# Nanobody variants against an ArsR family transcriptional regulator

Target, an ArsR family transcriptional regulator: MTVLPTLESASTQDCRESTSQPALDAEDAKQKASVFKALADPNRLRLLSMVKAEASGESCVCDLTEPLGLGQPTVSHHLKILVDAGLLHREKRGTWAYYSLVPGALDAVAGMVTGL

Starting nanobody, numbered sequentially along the chain: DVQLVESGGGLVQAGGSLRLSCAASGFTGPILVMYWGRQAPGKGREWVSGIFEILNEIAYAKSVKGRFTISRDNAKNTLYLQMNNLKPEDTALYYCARVVSGDDIVLYWGQGTQVTVSS

This is the structural model for those sequences.
């Protein structure tokens, strides 16, 4: 009997069904896109940078407002977008709100981008 | 009320393994982040690993990547940290934390569990 292996060339590794990871589904893509939208604004990038640079690890909304040259309601709106995206954490202390980076959140964003 | 209780710490030789657990109770509202942090004697708090719900991503601090694995059991409302190949510099009080959405976004953390790695 012949024992010719037909072949592994199989060949053709091209059409294998084992594409190992599924593409993003619509809901996952929507959630990930919302985080990118939160980052896609010059004022929000500046706010993130200012909070990250603060030696104490947090910033009062009062200290974030003047450098941007915007009204406090506008700055508070931007900060809420970053908080809702999971990038900042907000804590009330009396009449003032303090903002800090969520630990590891920027690493998670970087990992998400590279893992697409 | 809300509570986070860590367990599973102890004394272990370098190269050993431990599994930490964090049982949560009393929480309502969506969870944005669950994470482990640690505080070594005389040092500030250091983030170790987290699960980021909006991104559906897990991330690790560089010092533990490849050795530690974070996971969760939603049915038991418990967060885990599997720590392998432990080193003396991993000695710290390990605590879990949650960032929870509601009227305000609130950070909760537990009292921690001690991990001591002897050489």
């Amino acid at each position: 009997m012949t024992v010719l292996p037909t072949l592994e060339s199989a060949s053709t590794q091209d059409c294998r069904e084992s594409t190992s990871q599924p593409a993003l589904d619509a809901e996952d893509a929507k959630q990930k896109a919302s985080v990118f939208k939160a980052l896609a604004d010059p004022n929000r990038l500046r706010l993130l940078s200012m909070v990250k640079a603060e030696a104490s690890g947090e910033s009062c909304v009062c200290d974030l407002t003047e450098p941007l040259g915007l009204g406090q309601p506008t700055v508070s709106h931007h900060l809420k977008i970053l908080v809702d995206a999971g990038l900042l954490h907000r804590e009330k202390r009396g009449t003032w709100a303090y903002y800090s980076l969520v630990p590891g959140a920027l690493d998670a964003v970087a990992g998400m981008v590279t893992g697409l | 009320d809300v509570q986070l209780v860590e367990s599973g710490g102890g004394l272990v030789q370098a190269g050993g393994s431990l599994r930490l657990s964090c049982a949560a109770s009393g929480f309502t509202g969506p969870i944005l982040v669950m994470y482990w942090g640690r505080q070594a004697p005389g040092k500030g708090r250091e983030w170790v690993s987290g699960i980021f719900e909006i991104l559906n991503e897990i991330a690790y601090a560089k010092s533990v990547k490849g050795r530690f694995t974070i996971s969760r059991d939603n049915a038991k409302n418990t967060l885990y940290l599997q720590m392998n190949n432990l080193k003396p510099e991993d000695t710290a009080l390990y605590y879990c934390a949650r960032v929870v959405s509601g009227d305000d976004i609130v950070l909760y953390w537990g009292q921690g569990t001690q991990v001591t790695v002897s050489s």

All structures and binding effects described here come from computation rather than measurement.

## Design 1

Tyr35Ile and Ile54Ser likely make the nanobody a tighter binder than the starting design. In CDR1, Ile35 rests on target Pro103, as the tyrosine does. In CDR2, Ser54 stays against target Ala85 and adds a hydrogen bond to its backbone, which an isoleucine side chain cannot offer. Binder Trp47, Glu53 and Asn56 gain hydrogen bonds to target Asp107, Gln31 and Asp28, respectively. This variant becomes the current lead.

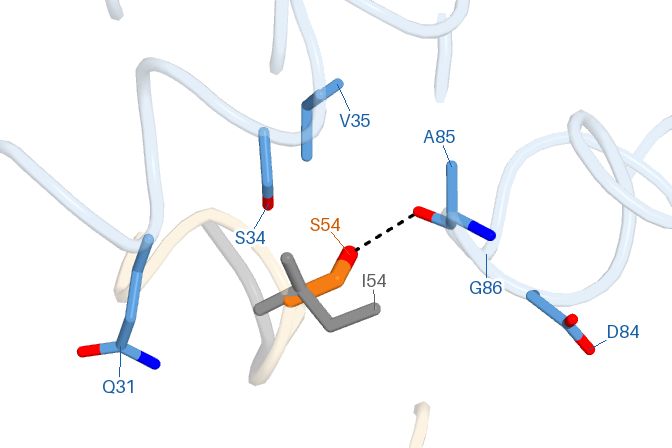
Ile54Ser near target Gln31 and Ala85, with the old side chain gray, the new one orange and target residues blue. Only one of the repeated predictions is pictured each time, with dashes for its possible hydrogen bonds; the discussion ignores those that don't recur across predictions.

## Design 2

Probably, Phe52Asn, Leu55Glu and Ala59Met leave the binder holding the target far less tightly. No reliable bound arrangement emerges. In the current lead, these positions cover a largely nonpolar target surface formed by Val35, Gly104, Ala105, Ala108 and Val109. Burying an amide and a carboxylate there is plausibly costly, though the methionine may share the blame.

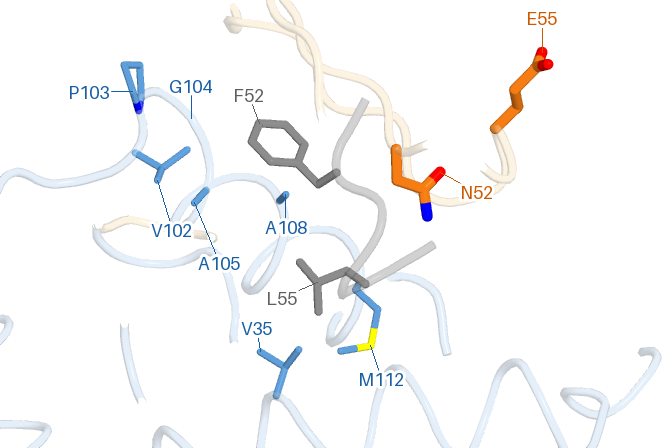
Phe52Asn and Leu55Glu, laid onto the earlier pose, near target Val35, Ala105 and Ala108.

## Design 3

Predicted binding, given Ile35Tyr, Phe52Tyr and Ser54Ile, rises. Binder Tyr52 keeps the ring's contacts with target Gly104, Ala105 and Ala108, and its hydroxyl bonds to the backbone of target Pro103. The other mutations restore the starting residues, and the hydrogen bonds gained in design 1 disappear. This new lead differs from the start only by Phe52Tyr, so its advantage over the start belongs to that mutation.

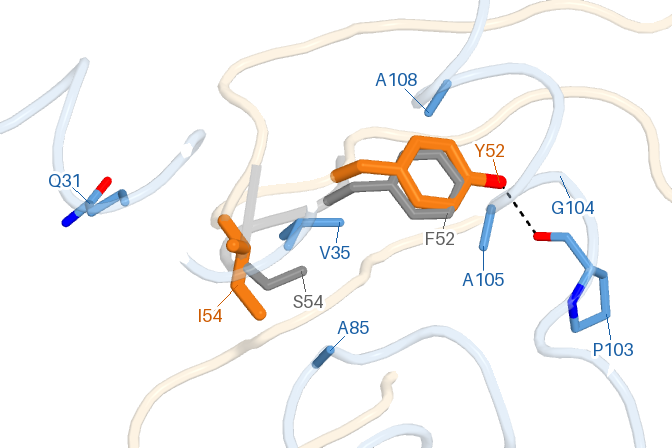
Phe52Tyr and Ser54Ile among target Val35, Ala85, Pro103 and Ala108.

## Design 4

Computationally, the binder carrying Tyr52Leu, Leu55Arg and Ala59Phe binds very unfavorably compared with the current lead. The model cannot place it with confidence, so any explanation rests on the old contacts. Leucine cannot supply the hydroxyl's bond to target Pro103, arginine brings charge toward target Val35 and Val109, and phenylalanine may be too large beside target Ala108.

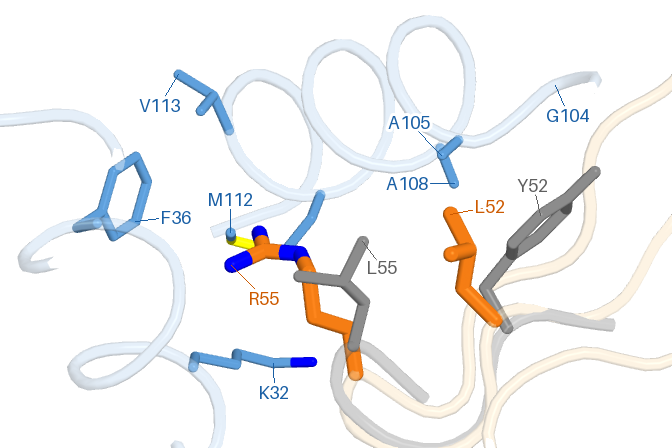
Leu55Arg and Tyr52Leu, laid onto the earlier pose, near target Lys32, Ala108 and Met112.

## Design 5

When Val99Leu and Ile105Thr are introduced into the current lead, predicted binding improves. In CDR3, the longer Leu99 reaches target Val102, whereas valine has no lasting contact. Thr105 gives up isoleucine's packing on target Val83 and only grazes that area, while binder Ile54 gains contact with target Gln31. Leucine's reach is a plausible cause, although it is not tested alone. Both mutations are carried forward.

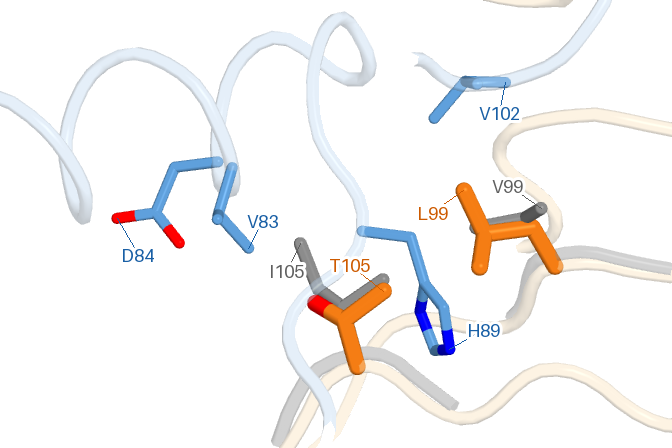
Ile105Thr and Val99Leu with target Val83, Asp84, His89 and Val102.

## Design 6

With Val33Thr and Leu55Phe, binding is expected to stay level with the current lead. Binder Thr33, similar in shape to valine, still meets target Val102. Phe55 keeps leucine's backbone hydrogen bond to target Lys32 and its packing on target Val35, Ala108 and Val109, suggesting room for a larger hydrophobe. Neither mutation is retained.

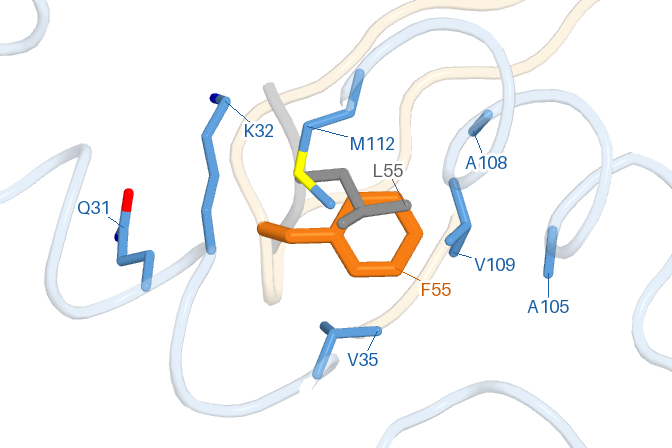
Leu55Phe beside target Lys32, Val35, Ala108 and Val109.

## Design 7

Ile54Thr, Val100Thr and Thr105Tyr likely make a tighter binder than the current lead. Thr54 exchanges packing on target Gln31 and Val35 for a hydrogen bond to the backbone of target Ala85. Tyr105 lies against target Val83 and Asp84, hydrogen-bonds to that aspartate, and pairs backbone to backbone with target Arg90. Binder position 100 has no persistent contact before or after.

Nearby, binder Glu53 gains a hydrogen bond to target Gln31, and binder Asn56 bonds to target Asp28 and Lys32. Much of this also accompanies Ser54 in design 1, so a small hydroxyl residue may help CDR2 settle against the target helix. This variant becomes the current lead.

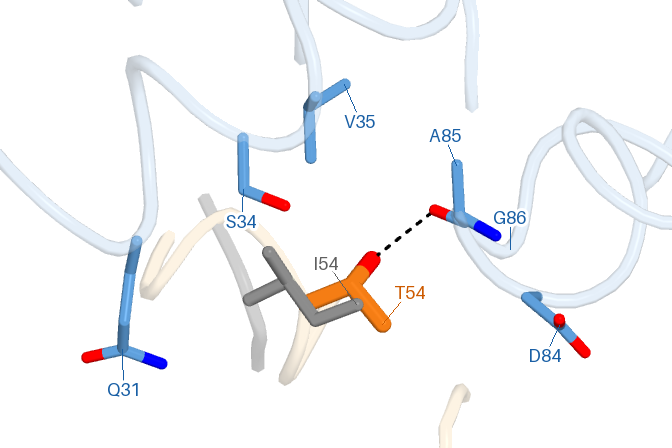
Ile54Thr near target Gln31, Val35 and Ala85.

## Design 8

Asn56Thr probably leaves the nanobody binding less tightly. Threonine still hydrogen-bonds to target Asp28 and Lys32, but packing is lost between binder Thr54 and target Ala85, binder Glu57 and target Lys32, and binder Leu99 and target His89. Although other contacts form, the branched side chain may shift how the loop sits. Asparagine stays.

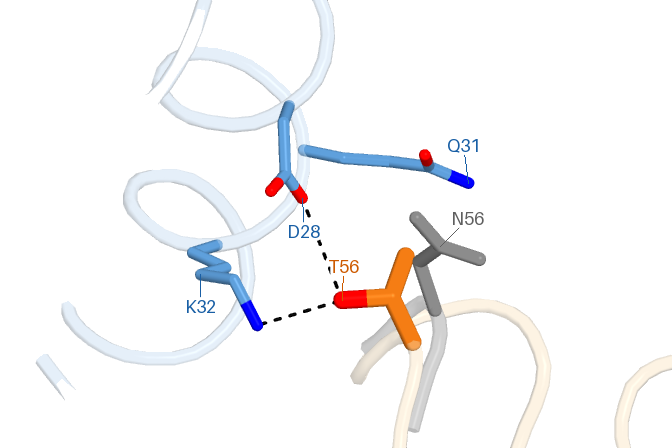
Asn56Thr with target Asp28, Gln31 and Lys32.

## Design 9

Modelled binding, given Thr54Leu, Glu57Thr and Tyr105Thr, stays level. Leu54 loses the hydrogen bond to target Ala85 but reaches target Val35. Thr57 gives up the salt bridge with target Lys32 and lies against target Ala108 and Met112, while Thr105 retains only target Val83. Added nonpolar packing, including binder Leu99 on target Val102, may offset the lost polar bonds. The current lead is unchanged.

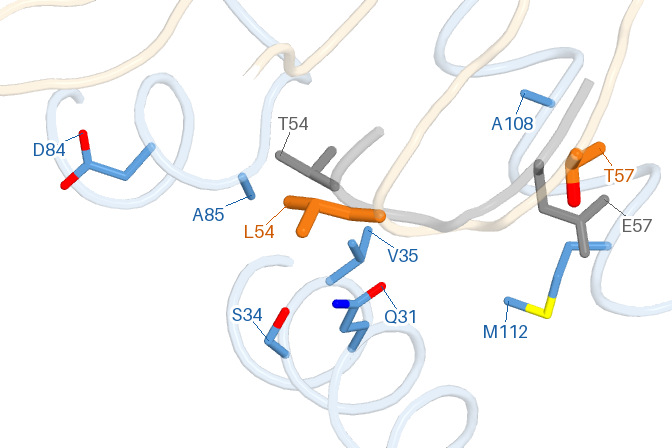
Thr54Leu and Glu57Thr near target Val35, Ala85, Ala108 and Met112.

## Design 10

Computationally, the binder carrying Tyr52Ile and Tyr105Ser binds much less favorably than the current lead. Ile52 touches only target Gly104, losing the bond to Pro103 and the packing on Ala105 and Ala108. Ser105 meets target His89 in place of Val83, Asp84 and Arg90. Both loops thus give up an aromatic ring and its contacts, and their shares of the loss cannot be separated.

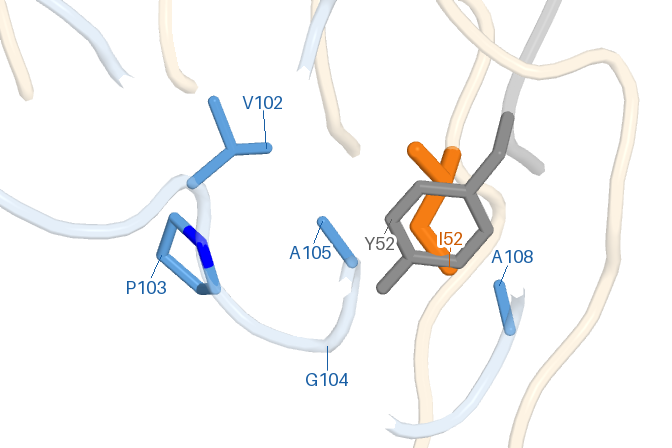
Tyr52Ile beside target Pro103, Gly104, Ala105 and Ala108.

## Design 11

When Thr54Ile, Leu55Ile and Tyr105Thr enter the current lead, predicted binding is weakened. Ile54 loses the hydrogen bond to target Ala85, and Thr105 those to target Asp84 and Arg90. Ile55 keeps leucine's partners and adds packing on target Lys32 and Met112. Design 9 absorbs similar polar losses, so the contacts do not fully explain this decline.

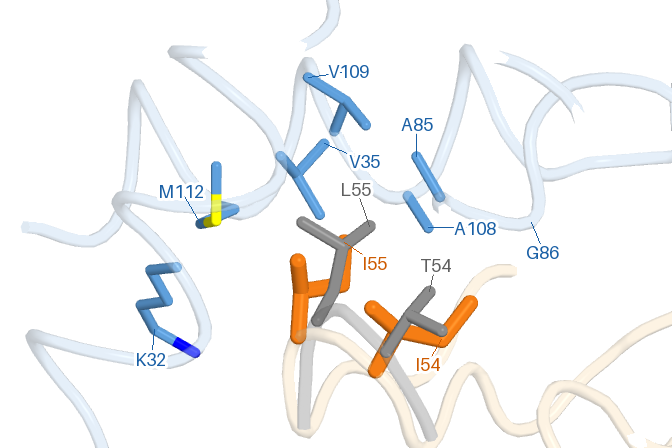
Leu55Ile and Thr54Ile among target Lys32, Val35, Ala85 and Val109.

## Design 12

With Tyr52Asn, Tyr105Glu and Leu107Phe, binding is expected to decrease sharply relative to the current lead. Asn52 bonds to the backbone of target Gly86 in place of tyrosine's partners, and neighboring CDR2 residues lose hydrogen bonds, suggesting a displaced loop. Glu105 makes only a backbone bond to target His89 and may be repelled by target Asp84. Phe107 adds contact with target Pro103, but the combination is set aside.

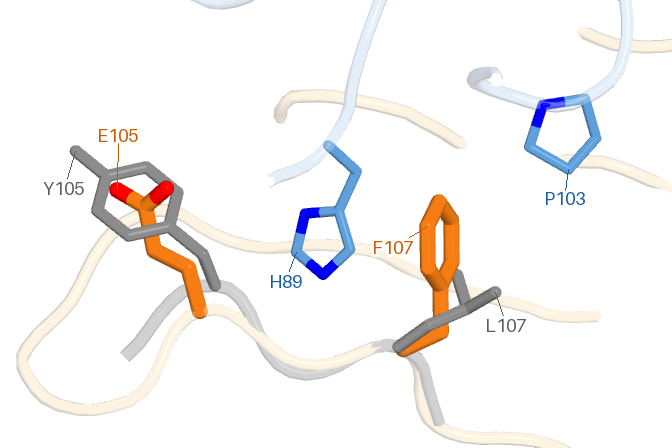
Tyr105Glu and Leu107Phe near target His89 and Pro103, with the old binder laid onto the new pose.

## Design 13

Tyr52Arg and Asp104Thr likely make a far looser binder than the current lead. No dependable complex is predicted. Arginine puts a charge where tyrosine lies on small nonpolar target residues, and neutral threonine cannot reproduce the salt bridge from binder Asp104 to target Arg90. Either change could contribute.

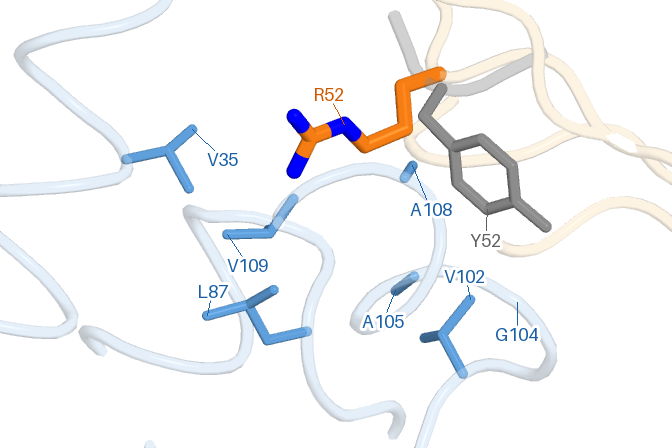
Tyr52Arg, laid onto the earlier pose, near target Val102, Gly104, Ala105 and Ala108.

## Design 14

Probably, Tyr52Arg alone leaves the nanobody binding far less tightly. Again its placement is uncertain, even with binder Asp104 intact. A flexible, charged chain appears a poor substitute for a flat ring over target Gly104, Ala105 and Ala108. This mutation suffices for a loss like that of design 13, leaving the cost of Asp104Thr unknown.

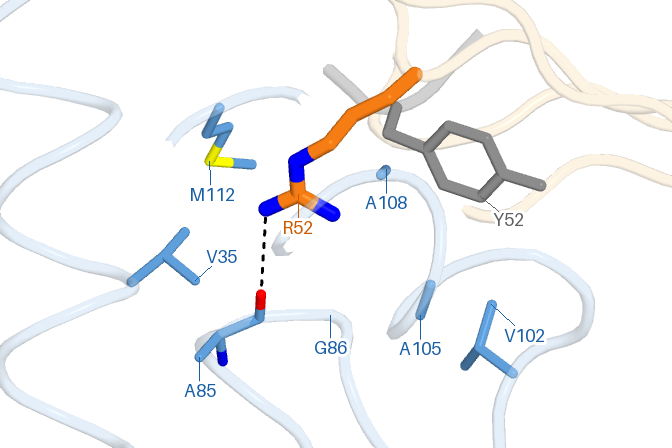
Tyr52Arg with target Val35, Ala85, Ala105 and Ala108.

## Design 15

Predicted binding, given Tyr35Ile, rises. Isoleucine keeps the contact with target Pro103, and binder Leu107 now reaches that proline too. The smaller side chain may let the two aliphatic residues close around the proline ring. Seen earlier only in combination, the mutation earns its own credit here and joins the current lead.

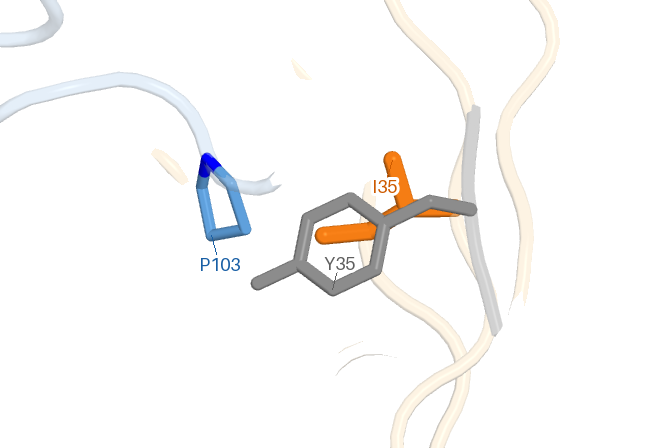
Tyr35Ile beside target Pro103.

## Design 16

Computationally, the binder carrying Val33Leu, Tyr52Asn and Glu57Ser compares very unfavorably with the current lead. Leu33 touches target His89 as well as Val102, but Ser57 loses the salt bridge to target Lys32 and merely brushes target Ala108. Asn52 again turns to the backbone of target Gly86, while binder Ile35 and Trp47 lose packing. The resemblance to design 12 suggests that asparagine reseats the binder.

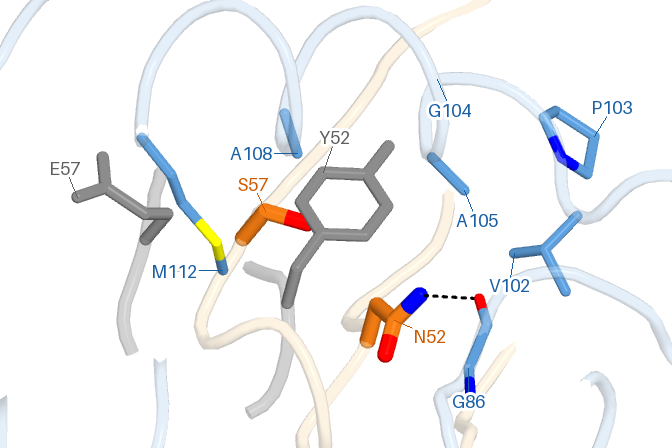
Tyr52Asn and Glu57Ser near target Gly86, Pro103, Ala108 and Met112.

## Design 17

When Val33Pro and Thr54Asn are introduced, predicted binding is greatly weakened. Pro33 loses valine's contact with target Val102, whereas Asn54 preserves the bond to the backbone of target Ala85 but not the packing. Farther away, binder Tyr105 releases target Asp84. Proline's constrained backbone may distort CDR1 and its neighbors, though asparagine cannot be cleared of a part.

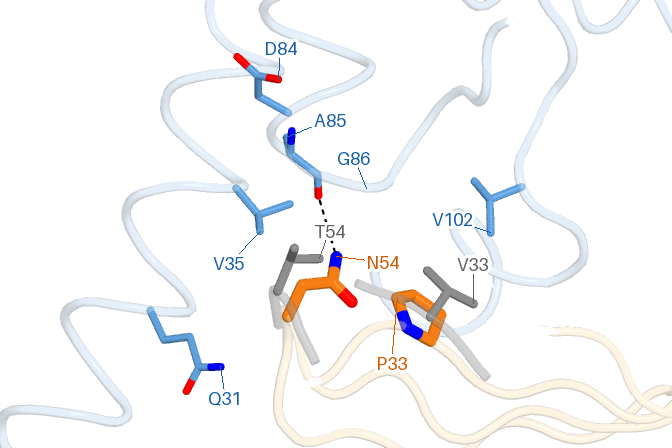
Thr54Asn and Val33Pro with target Asp84, Ala85 and Val102.

## Design 18

With Ile35Tyr, Leu55Ile and Tyr105Thr, binding is expected to fall far below that of the current lead. Restoring Tyr35 reverses design 15, and binder Leu107 leaves target Pro103. Thr105 trades the bonds to target Asp84 and Arg90 for a bond to target His89. Ile55 keeps leucine's contacts, yet both designs containing it fare worse, hinting at a cost of branching close to the backbone.

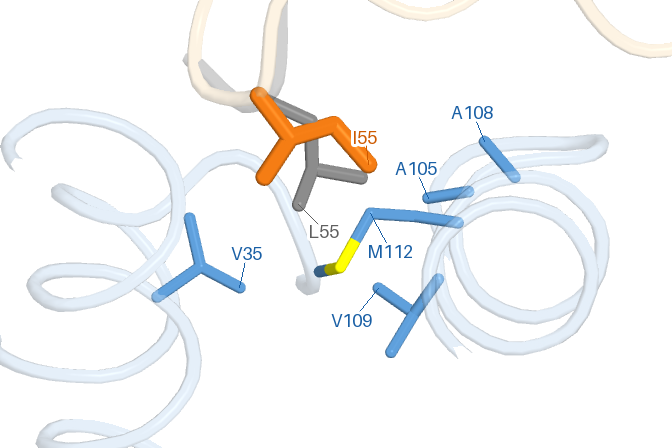
Leu55Ile beside target Val35, Ala108, Val109 and Met112.

## Design 19

Tyr105Gly and Leu107Met likely make the binder neither tighter nor looser than the current lead. Met107 covers target His89 and Pro103 as leucine does. Gly105 loses the contacts with target Val83 and Asp84 but keeps the backbone pairing with target Arg90. That pairing may matter more than the tyrosine ring, unless methionine compensates. Neither mutation is carried forward.

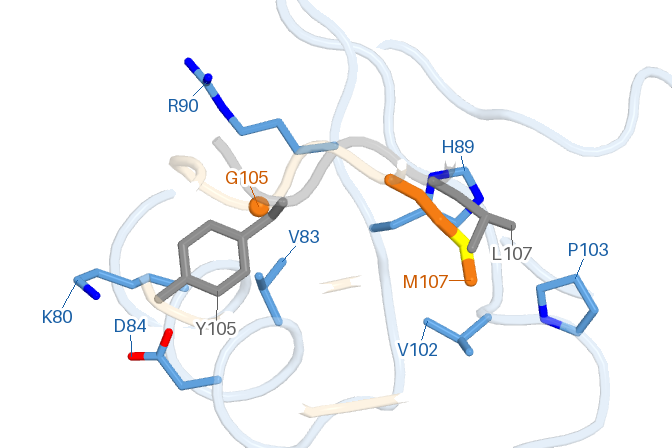
Tyr105Gly and Leu107Met near target Val83, Asp84, His89, Arg90 and Pro103.

## The final design

Design 15 is the best of the series and is predicted to bind far better than the start. It carries Tyr35Ile, Phe52Tyr, Ile54Thr, Val99Leu, Val100Thr and Ile105Tyr, and its interface is modelled with confidence.

Final sequence: DVQLVESGGGLVQAGGSLRLSCAASGFTGPILVMIWGRQAPGKGREWVSGIYETLNEIAYAKSVKGRFTISRDNAKNTLYLQMNNLKPEDTALYYCARLTSGDDYVLYWGQGTQVTVSS

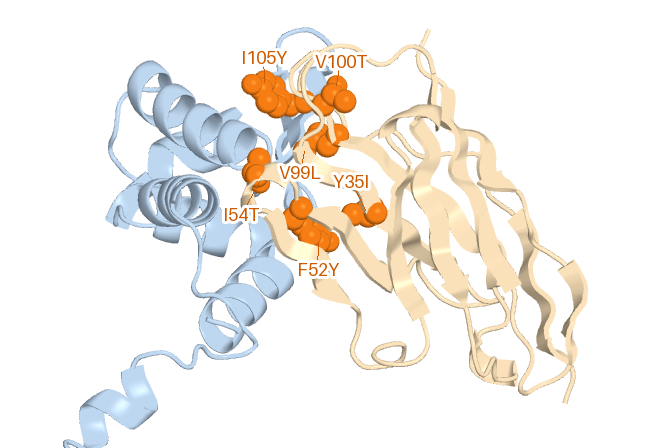
The whole final complex, with the target pale blue, the binder pale orange and side chains that differ from the start as orange spheres.

## What this target wants from a binder

The predictions favor, above all, tyrosine at binder position 52, with its ring on target Gly104, Ala105 and Ala108 and its hydroxyl bonded to the backbone of Pro103. Every design with a nonaromatic residue there fares far worse. Beside it, binder position 55 suits leucine, or apparently phenylalanine, against target Val35, Ala108 and Val109. Around target Pro103, isoleucine is preferred to tyrosine at binder position 35, supported by leucine or methionine at 107.

At the polar edge, the favored binder has Thr54 bonding to target Ala85 and Asn56 engaging target Asp28 and Lys32. It also has salt bridges from Glu57 to target Lys32 and from Asp104 to target Arg90, although the former is dispensable in one combination and the latter is never tested alone. In CDR3, backbone pairing between binder position 105 and target Arg90 appears worth preserving, and both tyrosine and glycine allow it.

The clearest things to avoid in the binder are arginine at 52 and threonine at 56, each unfavorable by itself. Charged residues or isoleucine at 55, bulky residues at 59 and proline at 33 also warrant caution, though the evidence against them comes only from combined mutations.